Fitting a nanobody to a DUF2019 protein

The surface this nanobody covered in the models was almost entirely helical, with aromatic and other greasy side chains scattered among polar and charged ones. It belonged to the target, a DUF2019 domain-containing protein from Bacillota. The binder met it with its three binding loops, CDR1, CDR2 and CDR3, and a short stretch of framework.

The target sequence: MNKDMIELIEEFIENAIIHGKATYDGDYKRGNKAGDKLFEICQMMKENIGLAQNMLDILLCNDEPNVKIWACSIALDMGYKVIEVEKMLRKLSEMPEIGILGFDAKMILETMDKL

The starting binder: QVQLVESGGGPVEAGGSLRLSCAASGRTSSILAMAWFRQAPGKEREFLSVLSWKSGSTSIADSVKGRFTMSRDPAKITVYLQMNGLKPEDTAVYYCAASSERGFGFFRYERPDADWGQGTQVTVSS

Computed backbone of the complex, before any changes:
């Protein structure tokens, strides 16, 4: 595995966890900072399809709900694993234990053209 | 490419109410979500509420839950923020945002790719 890719995956995971926690805590300053970093990583992924697909194969398997949610959103934008990702988002949207993150999953589903 | 115009701001006494409006025009068929943010002097933009355009479902920030409500008029392509029980700490410029992008689609933070209105000033006196 490429060392630069490992660092990007770790940074993605860290910031997705921070972003998810900030959502619950109302800490919009930390949330905005984490979101900006995630946006930066996602732009890099859109510019390199091979890197993005390798990263998504790992990120979609992560146990943290907000990591999955961010990864699913990118995968849909790139048309990657769309059927599998749709099923993941539906499951997440129906999980009461993840609270407001389920609303985020539902919103992503509602923006899909086939809805 | 979506133009947003906020209105309804102004001075209000503590405990009072205001209703903000945000009318969308331009390429409105591409809108996926609309949101309200605010920015107090010297602070970052704070997420308040988001509305899914397809379903009309909303999520509201805990800091204003019970006091603020978001709604829409789909015929006018307009969203509203009803603000009750206003406090001096609610003093801020209130911004409307619209997103036409699915990706990165967590509308609870300031998005670089969103369309933004000019903002409307709300000033709550004690």

Every structure and every effect on binding described here was a computational prediction, not a measurement. Each trial made one mutation in the working design, meaning the best binder so far, and was judged against it.

The first trial was S59T in CDR2, and with it the binder was predicted to grip the target worse. Ser59 had rested against target Phe103, and threonine, with its extra methyl group, also reached target Ile100. But the binder shifted, and its framework Arg45 lost a backbone hydrogen bond to target Asn32. The local gain seemed to come at a cost to the wider fit.

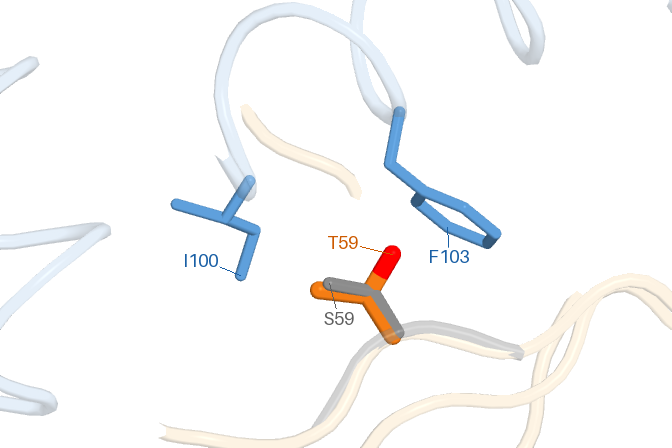
S59T near target Ile100 and Phe103, with the old binder laid onto the new pose, the old side chain gray, the new one orange and target residues blue. Each close-up shows one of several predicted models, with close polar atoms joined by dashes; the discussion ignores those that don't recur across predictions.

S57G, in the same loop, likely left predicted complex formation unaffected. Ser57 had also leaned on target Phe103, which glycine only grazed, so that small contact appeared dispensable. The working design kept its serine.

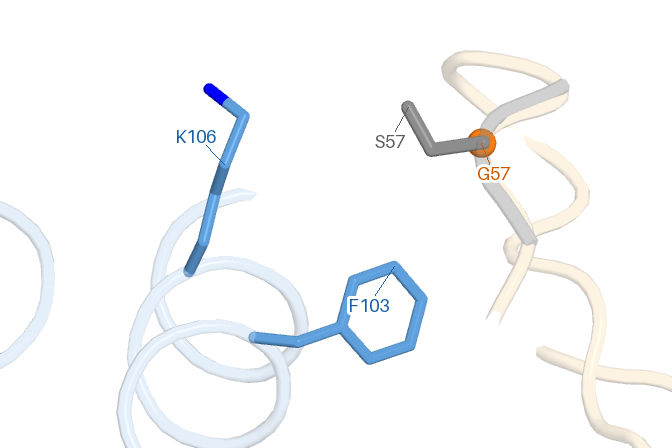
S57G beside target Phe103 and Lys106.

For predicted binding, S52K was very harmful. Ser52 in CDR2 had sat against target Met107 and hydrogen-bonded to target Glu110. Lysine might seem a natural partner for a glutamate, but this variant could not be placed on the target with confidence. Perhaps the long side chain did not fit where a short hydroxyl had.

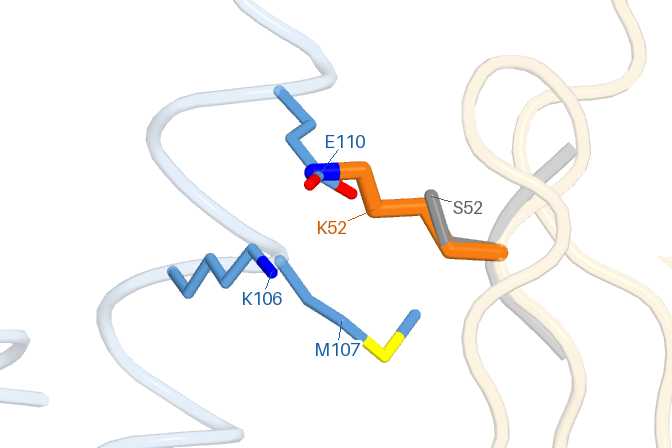
S52K laid onto the earlier pose, with target Lys106, Met107 and Glu110.

Carrying P112W in CDR3, the binder formed a weaker modelled interaction than the working design. Pro112 had lain against target Phe39. In a shifted pose, tryptophan instead met target Thr23, Gly26 and Tyr28, and its backbone bonded to target Asn32. Binder Glu44 lost its own bond to Asn32. The big ring found new partners, but they apparently did not make up for the old arrangement.

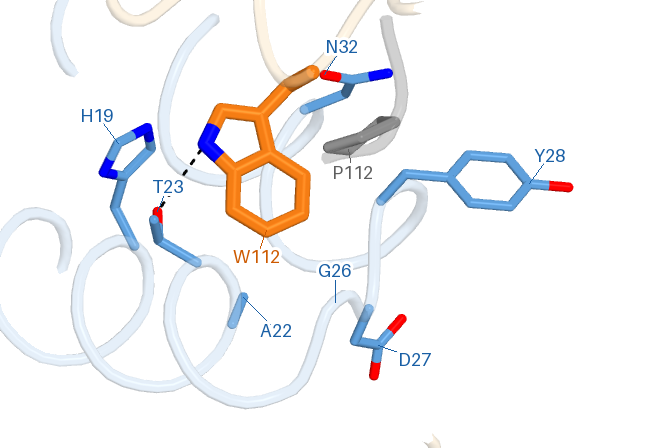
P112W near target Thr23, Gly26, Tyr28 and Asn32, with the old binder laid onto the new pose.

Between the Y109R variant and the working design, the better predicted binder was the working design. Tyr109 in CDR3 had nestled against target Asn32, Gly35 and Trp70. Arginine touched target Phe39 instead, the binder moved, and the framework's hydrogen bonds to Asn32 disappeared. A glycine leaves a shallow hollow on a helix, which may have suited tyrosine better than a flexible, charged chain.

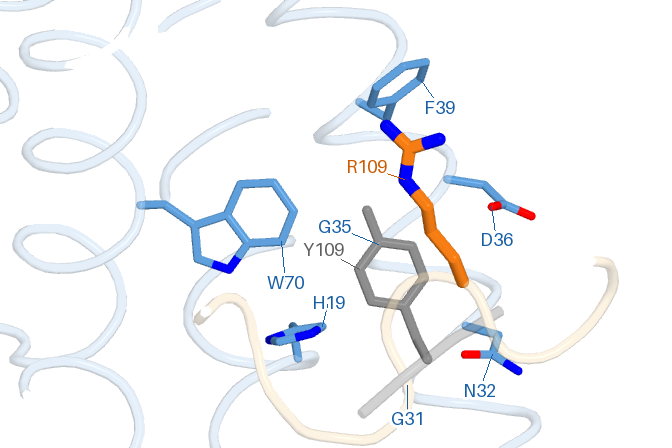
Y109R among target Asn32, Gly35, Phe39 and Trp70.

The binder mutation E110Q, in CDR3, was classed as affinity-enhancing in the predictions. The backbone here hydrogen-bonded to target Asn32 both before and after, but glutamine also settled against that residue. Trading a negative charge for a neutral amide of similar size may have made the side chain easier to tuck into the interface. E110Q was carried forward into the working design.

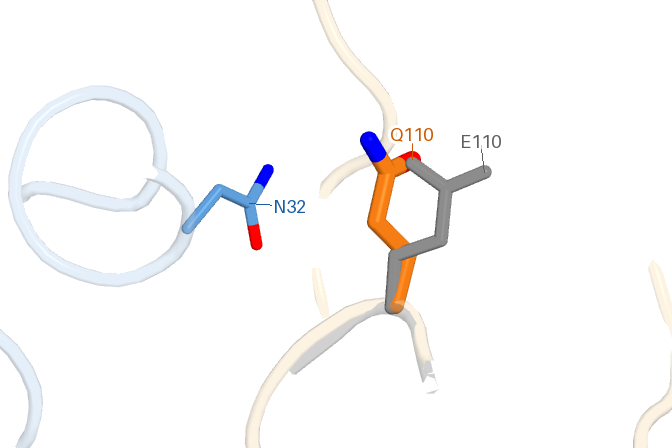
Binder mutation E110Q beside target Asn32.

With P112I, the binder was expected to grip the target far worse. Isoleucine lost proline's contact with target Phe39 and found no lasting replacement. The pose changed, and the framework again lost its bonds to target Asn32. Being hydrophobic was evidently not enough here, and proline's compact ring or its restraint on the backbone may have mattered.

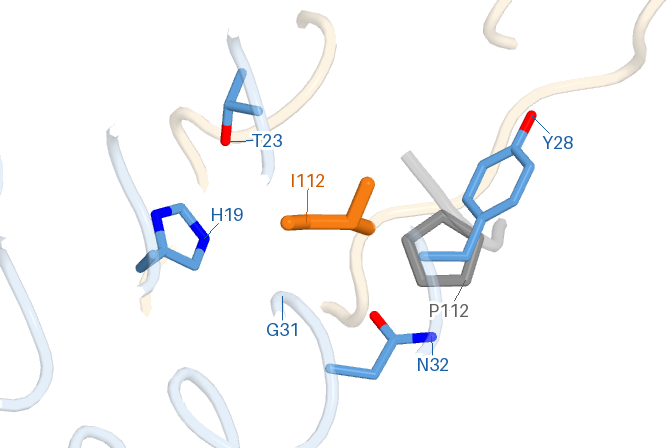
P112I with target Thr23, Tyr28 and Asn32, the old binder superimposed on the new pose.

G105P in CDR3 likely disfavored complex formation, going by the prediction. Gly105 had only brushed target His19, Trp70 and Asp104, and proline made no consistent contact. Losses appeared elsewhere, including binder Ser52 against target Met107 and binder Arg102 against target Leu76. The loop may have needed glycine's small size or backbone freedom.

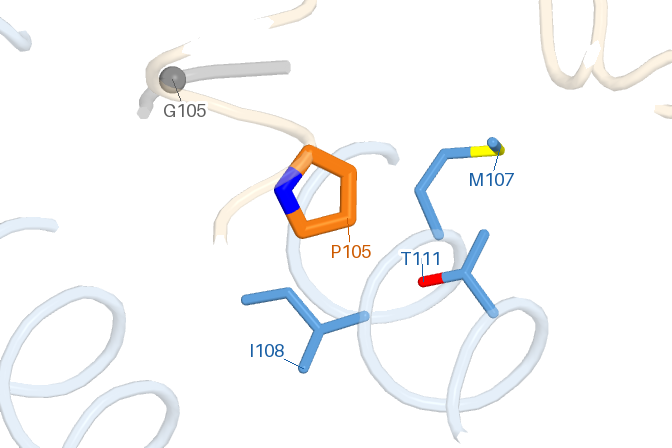
G105P near target Met107, Ile108 and Thr111, with the old binder laid onto the new pose.

Y109K was very harmful to computed binding. Like arginine, lysine gave up tyrosine's seat on target Asn32, Gly35 and Trp70 for a contact with target Phe39. The binder repositioned, losing its framework bonds to Asn32 and the contact between its Glu46 and target Tyr28. A long, positive chain again seemed a poor substitute for tyrosine.

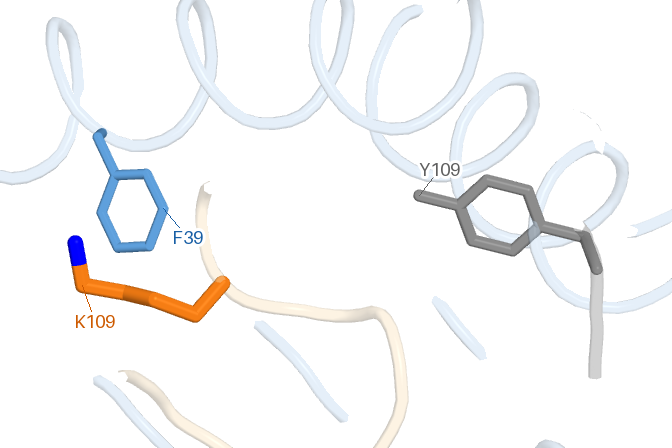
Y109K beside target Phe39, the old binder superimposed on the new pose.

Carrying S59P, the binder had a far weaker predicted interaction than the working design. Proline still touched target Phe103, and the loss of binder Phe104's contact with target Lys46 hardly explained so large a drop. Proline and threonine both constrain the backbone more than serine does, which might be why neither suited this position.

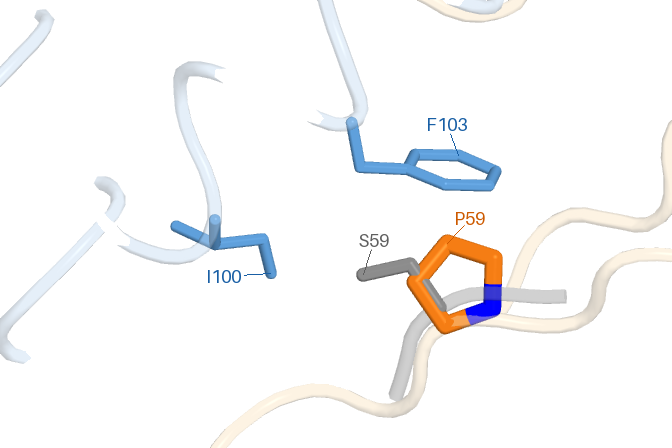
S59P next to target Ile100 and Phe103.

Of the G105T variant and the working design, the predictions preferred the working design. Threonine pressed against target Asp104, which glycine had only skimmed. However, binder Arg102 lost a hydrogen bond to target Thr111, and binder Phe104 parted from target Cys42 and Lys46. As with proline, replacing this glycine seemed to unsettle its neighbors.

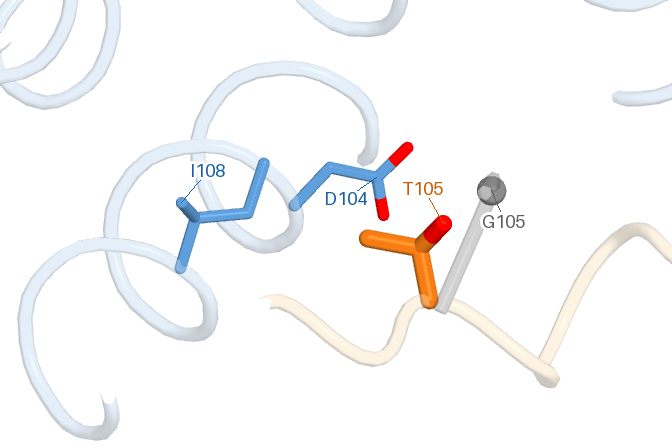
G105T near target Asp104 and Ile108, with the old binder laid onto the new pose.

V50R in CDR2 was computed to be affinity-reducing. Arginine kept valine's contacts with target Phe103 and Met107 and added a salt bridge to target Asp104. Meanwhile, binder Arg102 lost its bond to target Thr111. A salt bridge does not always repay the cost of pulling a charge out of water, and beside this greasy patch it may not have.

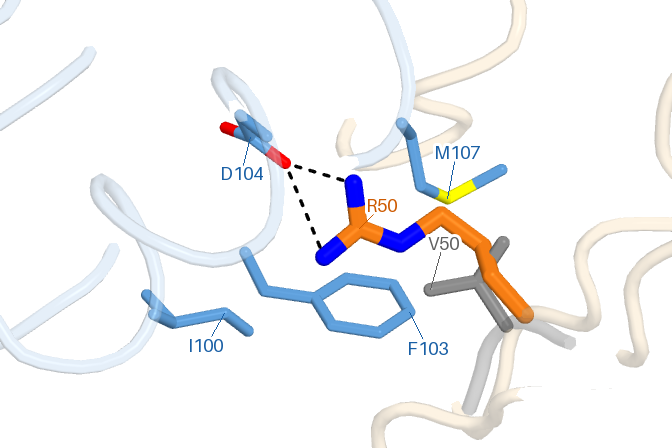
V50R among target Ile100, Phe103, Asp104 and Met107.

With T58I in CDR2, the binder's modelled grip was worse. Threonine and isoleucine alike made only glancing contact with target Phe103. Binder Phe104 lost touch with target Lys46, but the contacts offered no clear explanation.

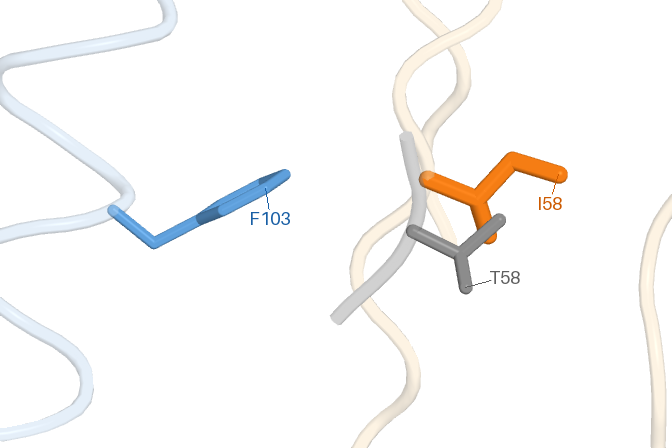
T58I beside target Phe103.

Y109F was predicted to disfavor complex formation. Phenylalanine lacks only tyrosine's hydroxyl, yet it lost target Asn32, Gly35 and Trp70 and held no stable contact. The binder shifted and its framework bonds to Asn32 broke. Together with the arginine and lysine results, this suggested that the site preferred a ring and a polar tip in one side chain.

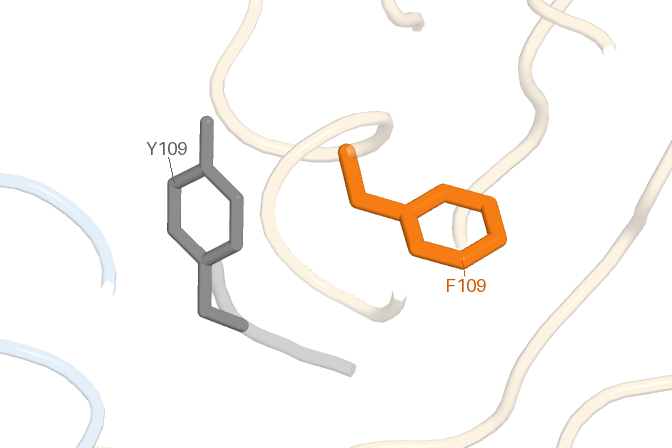
Y109F with the old binder laid onto the new pose and no target residue near enough to draw.

For predicted binding, A33D in CDR1 was very harmful. Both alanine and aspartate scarcely reached target Met107, yet the pose changed and the framework lost its bonds to target Asn32. A negative charge may have been hard to accommodate near the methionine or among the binder's own loops.

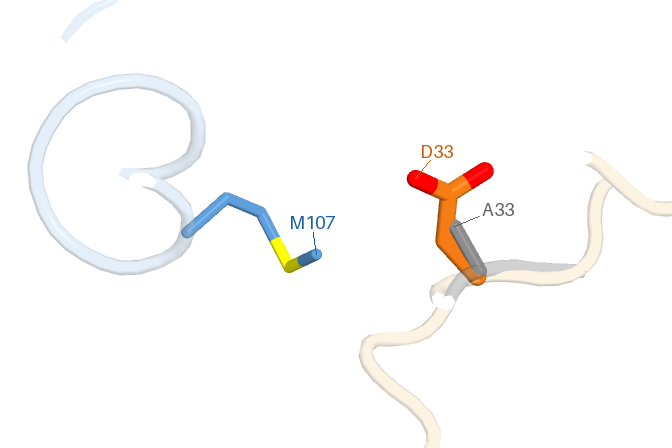
A33D near target Met107, the old binder superimposed on the new pose.

Carrying F104N in CDR3, the binder roughly matched the working design in computed binding. Phe104 had lain against target Phe39, Cys42, Lys46, Trp70 and Ile74, whereas asparagine kept only Trp70. The contacts did not explain why losing so much packing cost so little. The mutation was not kept.

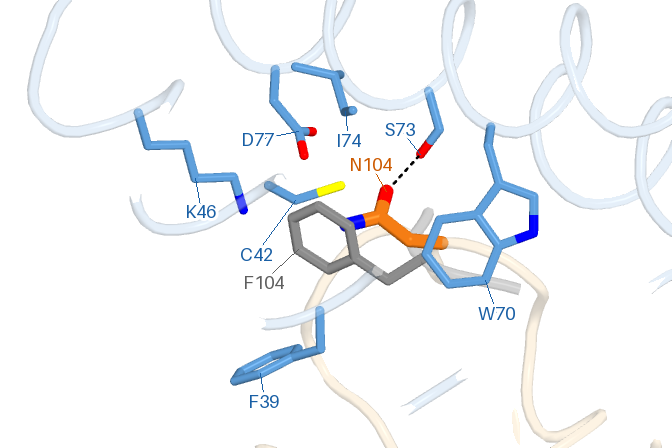
F104N among target Phe39, Cys42, Lys46, Trp70 and Ile74.

Between the F106A variant and the working design, the better predicted binder was the variant. Phe106 in CDR3 had rested on target Met107 and Thr111, while alanine merely grazed target His19 and Trp70. Its neighbors gained, though: binder Phe107 now met Thr111, and the backbone of binder Gly105 hydrogen-bonded to target Ser73. Removing the ring may have let the loop settle more comfortably. F106A joined E110Q in the working design.

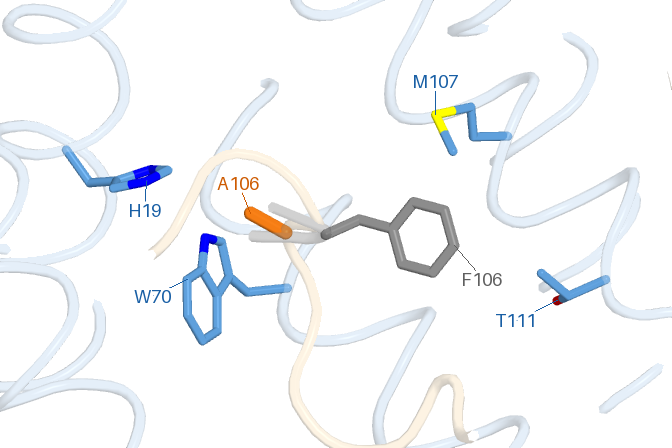
F106A with target His19, Trp70, Met107 and Thr111.

P112R was classed as strongly affinity-reducing in the predictions. Arginine exchanged proline's contact with target Phe39 for a salt bridge to target Glu40. The contacts gained with F106A vanished, as did the packing of binder Gln110 against target Asn32. Like tryptophan and isoleucine, arginine seemed unable to stand in for proline in shaping the loop.

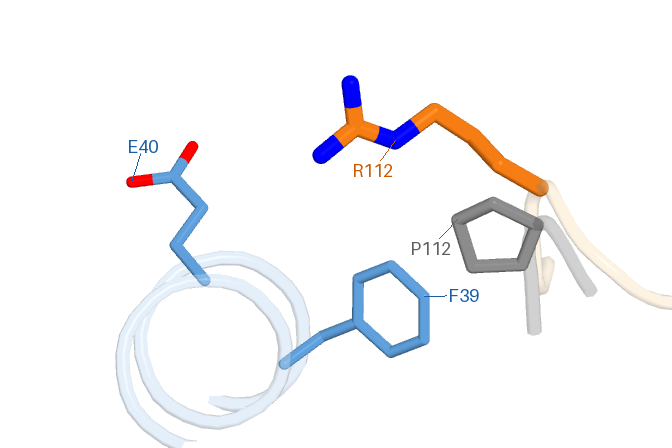
P112R beside target Phe39 and Glu40.

The best design overall was E110Q+F106A. It was predicted to bind far better than the starting nanobody, and its interface was modelled with confidence.

The final sequence: QVQLVESGGGPVEAGGSLRLSCAASGRTSSILAMAWFRQAPGKEREFLSVLSWKSGSTSIADSVKGRFTMSRDPAKITVYLQMNGLKPEDTAVYYCAASSERGFGAFRYQRPDADWGQGTQVTVSS

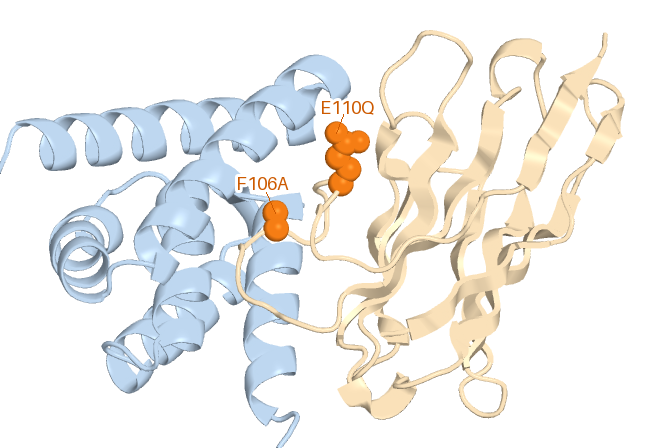
The whole final complex, with the target pale blue, the binder pale orange and the E110Q+F106A side chains as orange spheres.

Taken together, the predictions favored a binder that held the target helix bearing Asn32 and Phe39. In the final model, binder Glu44 and Arg45 hydrogen-bonded to Asn32, and a neutral Gln110 lay against it. Binder Pro112 rested on Phe39, while binder Tyr109 covered target Gly35 and hydrogen-bonded to target Asp36. Earlier in CDR3 the preference was for small residues, glycine at 105 and alanine at 106, while position 104 accepted either phenylalanine or asparagine. Binder Arg102 and Arg108 formed salt bridges with target Asp77 and Asp104 respectively, though no trial tested them.

Around target Phe103, Met107 and Glu110, the predictions favored compact, uncharged binder residues: Ala33, Val50, Ser52, Thr58 and Ser59, with serine or glycine at 57. They argued against adding charge or bulk beside that patch, against replacing binder Gly105, Tyr109 or Pro112, and against gaining a new contact at the expense of the hold on target Asn32.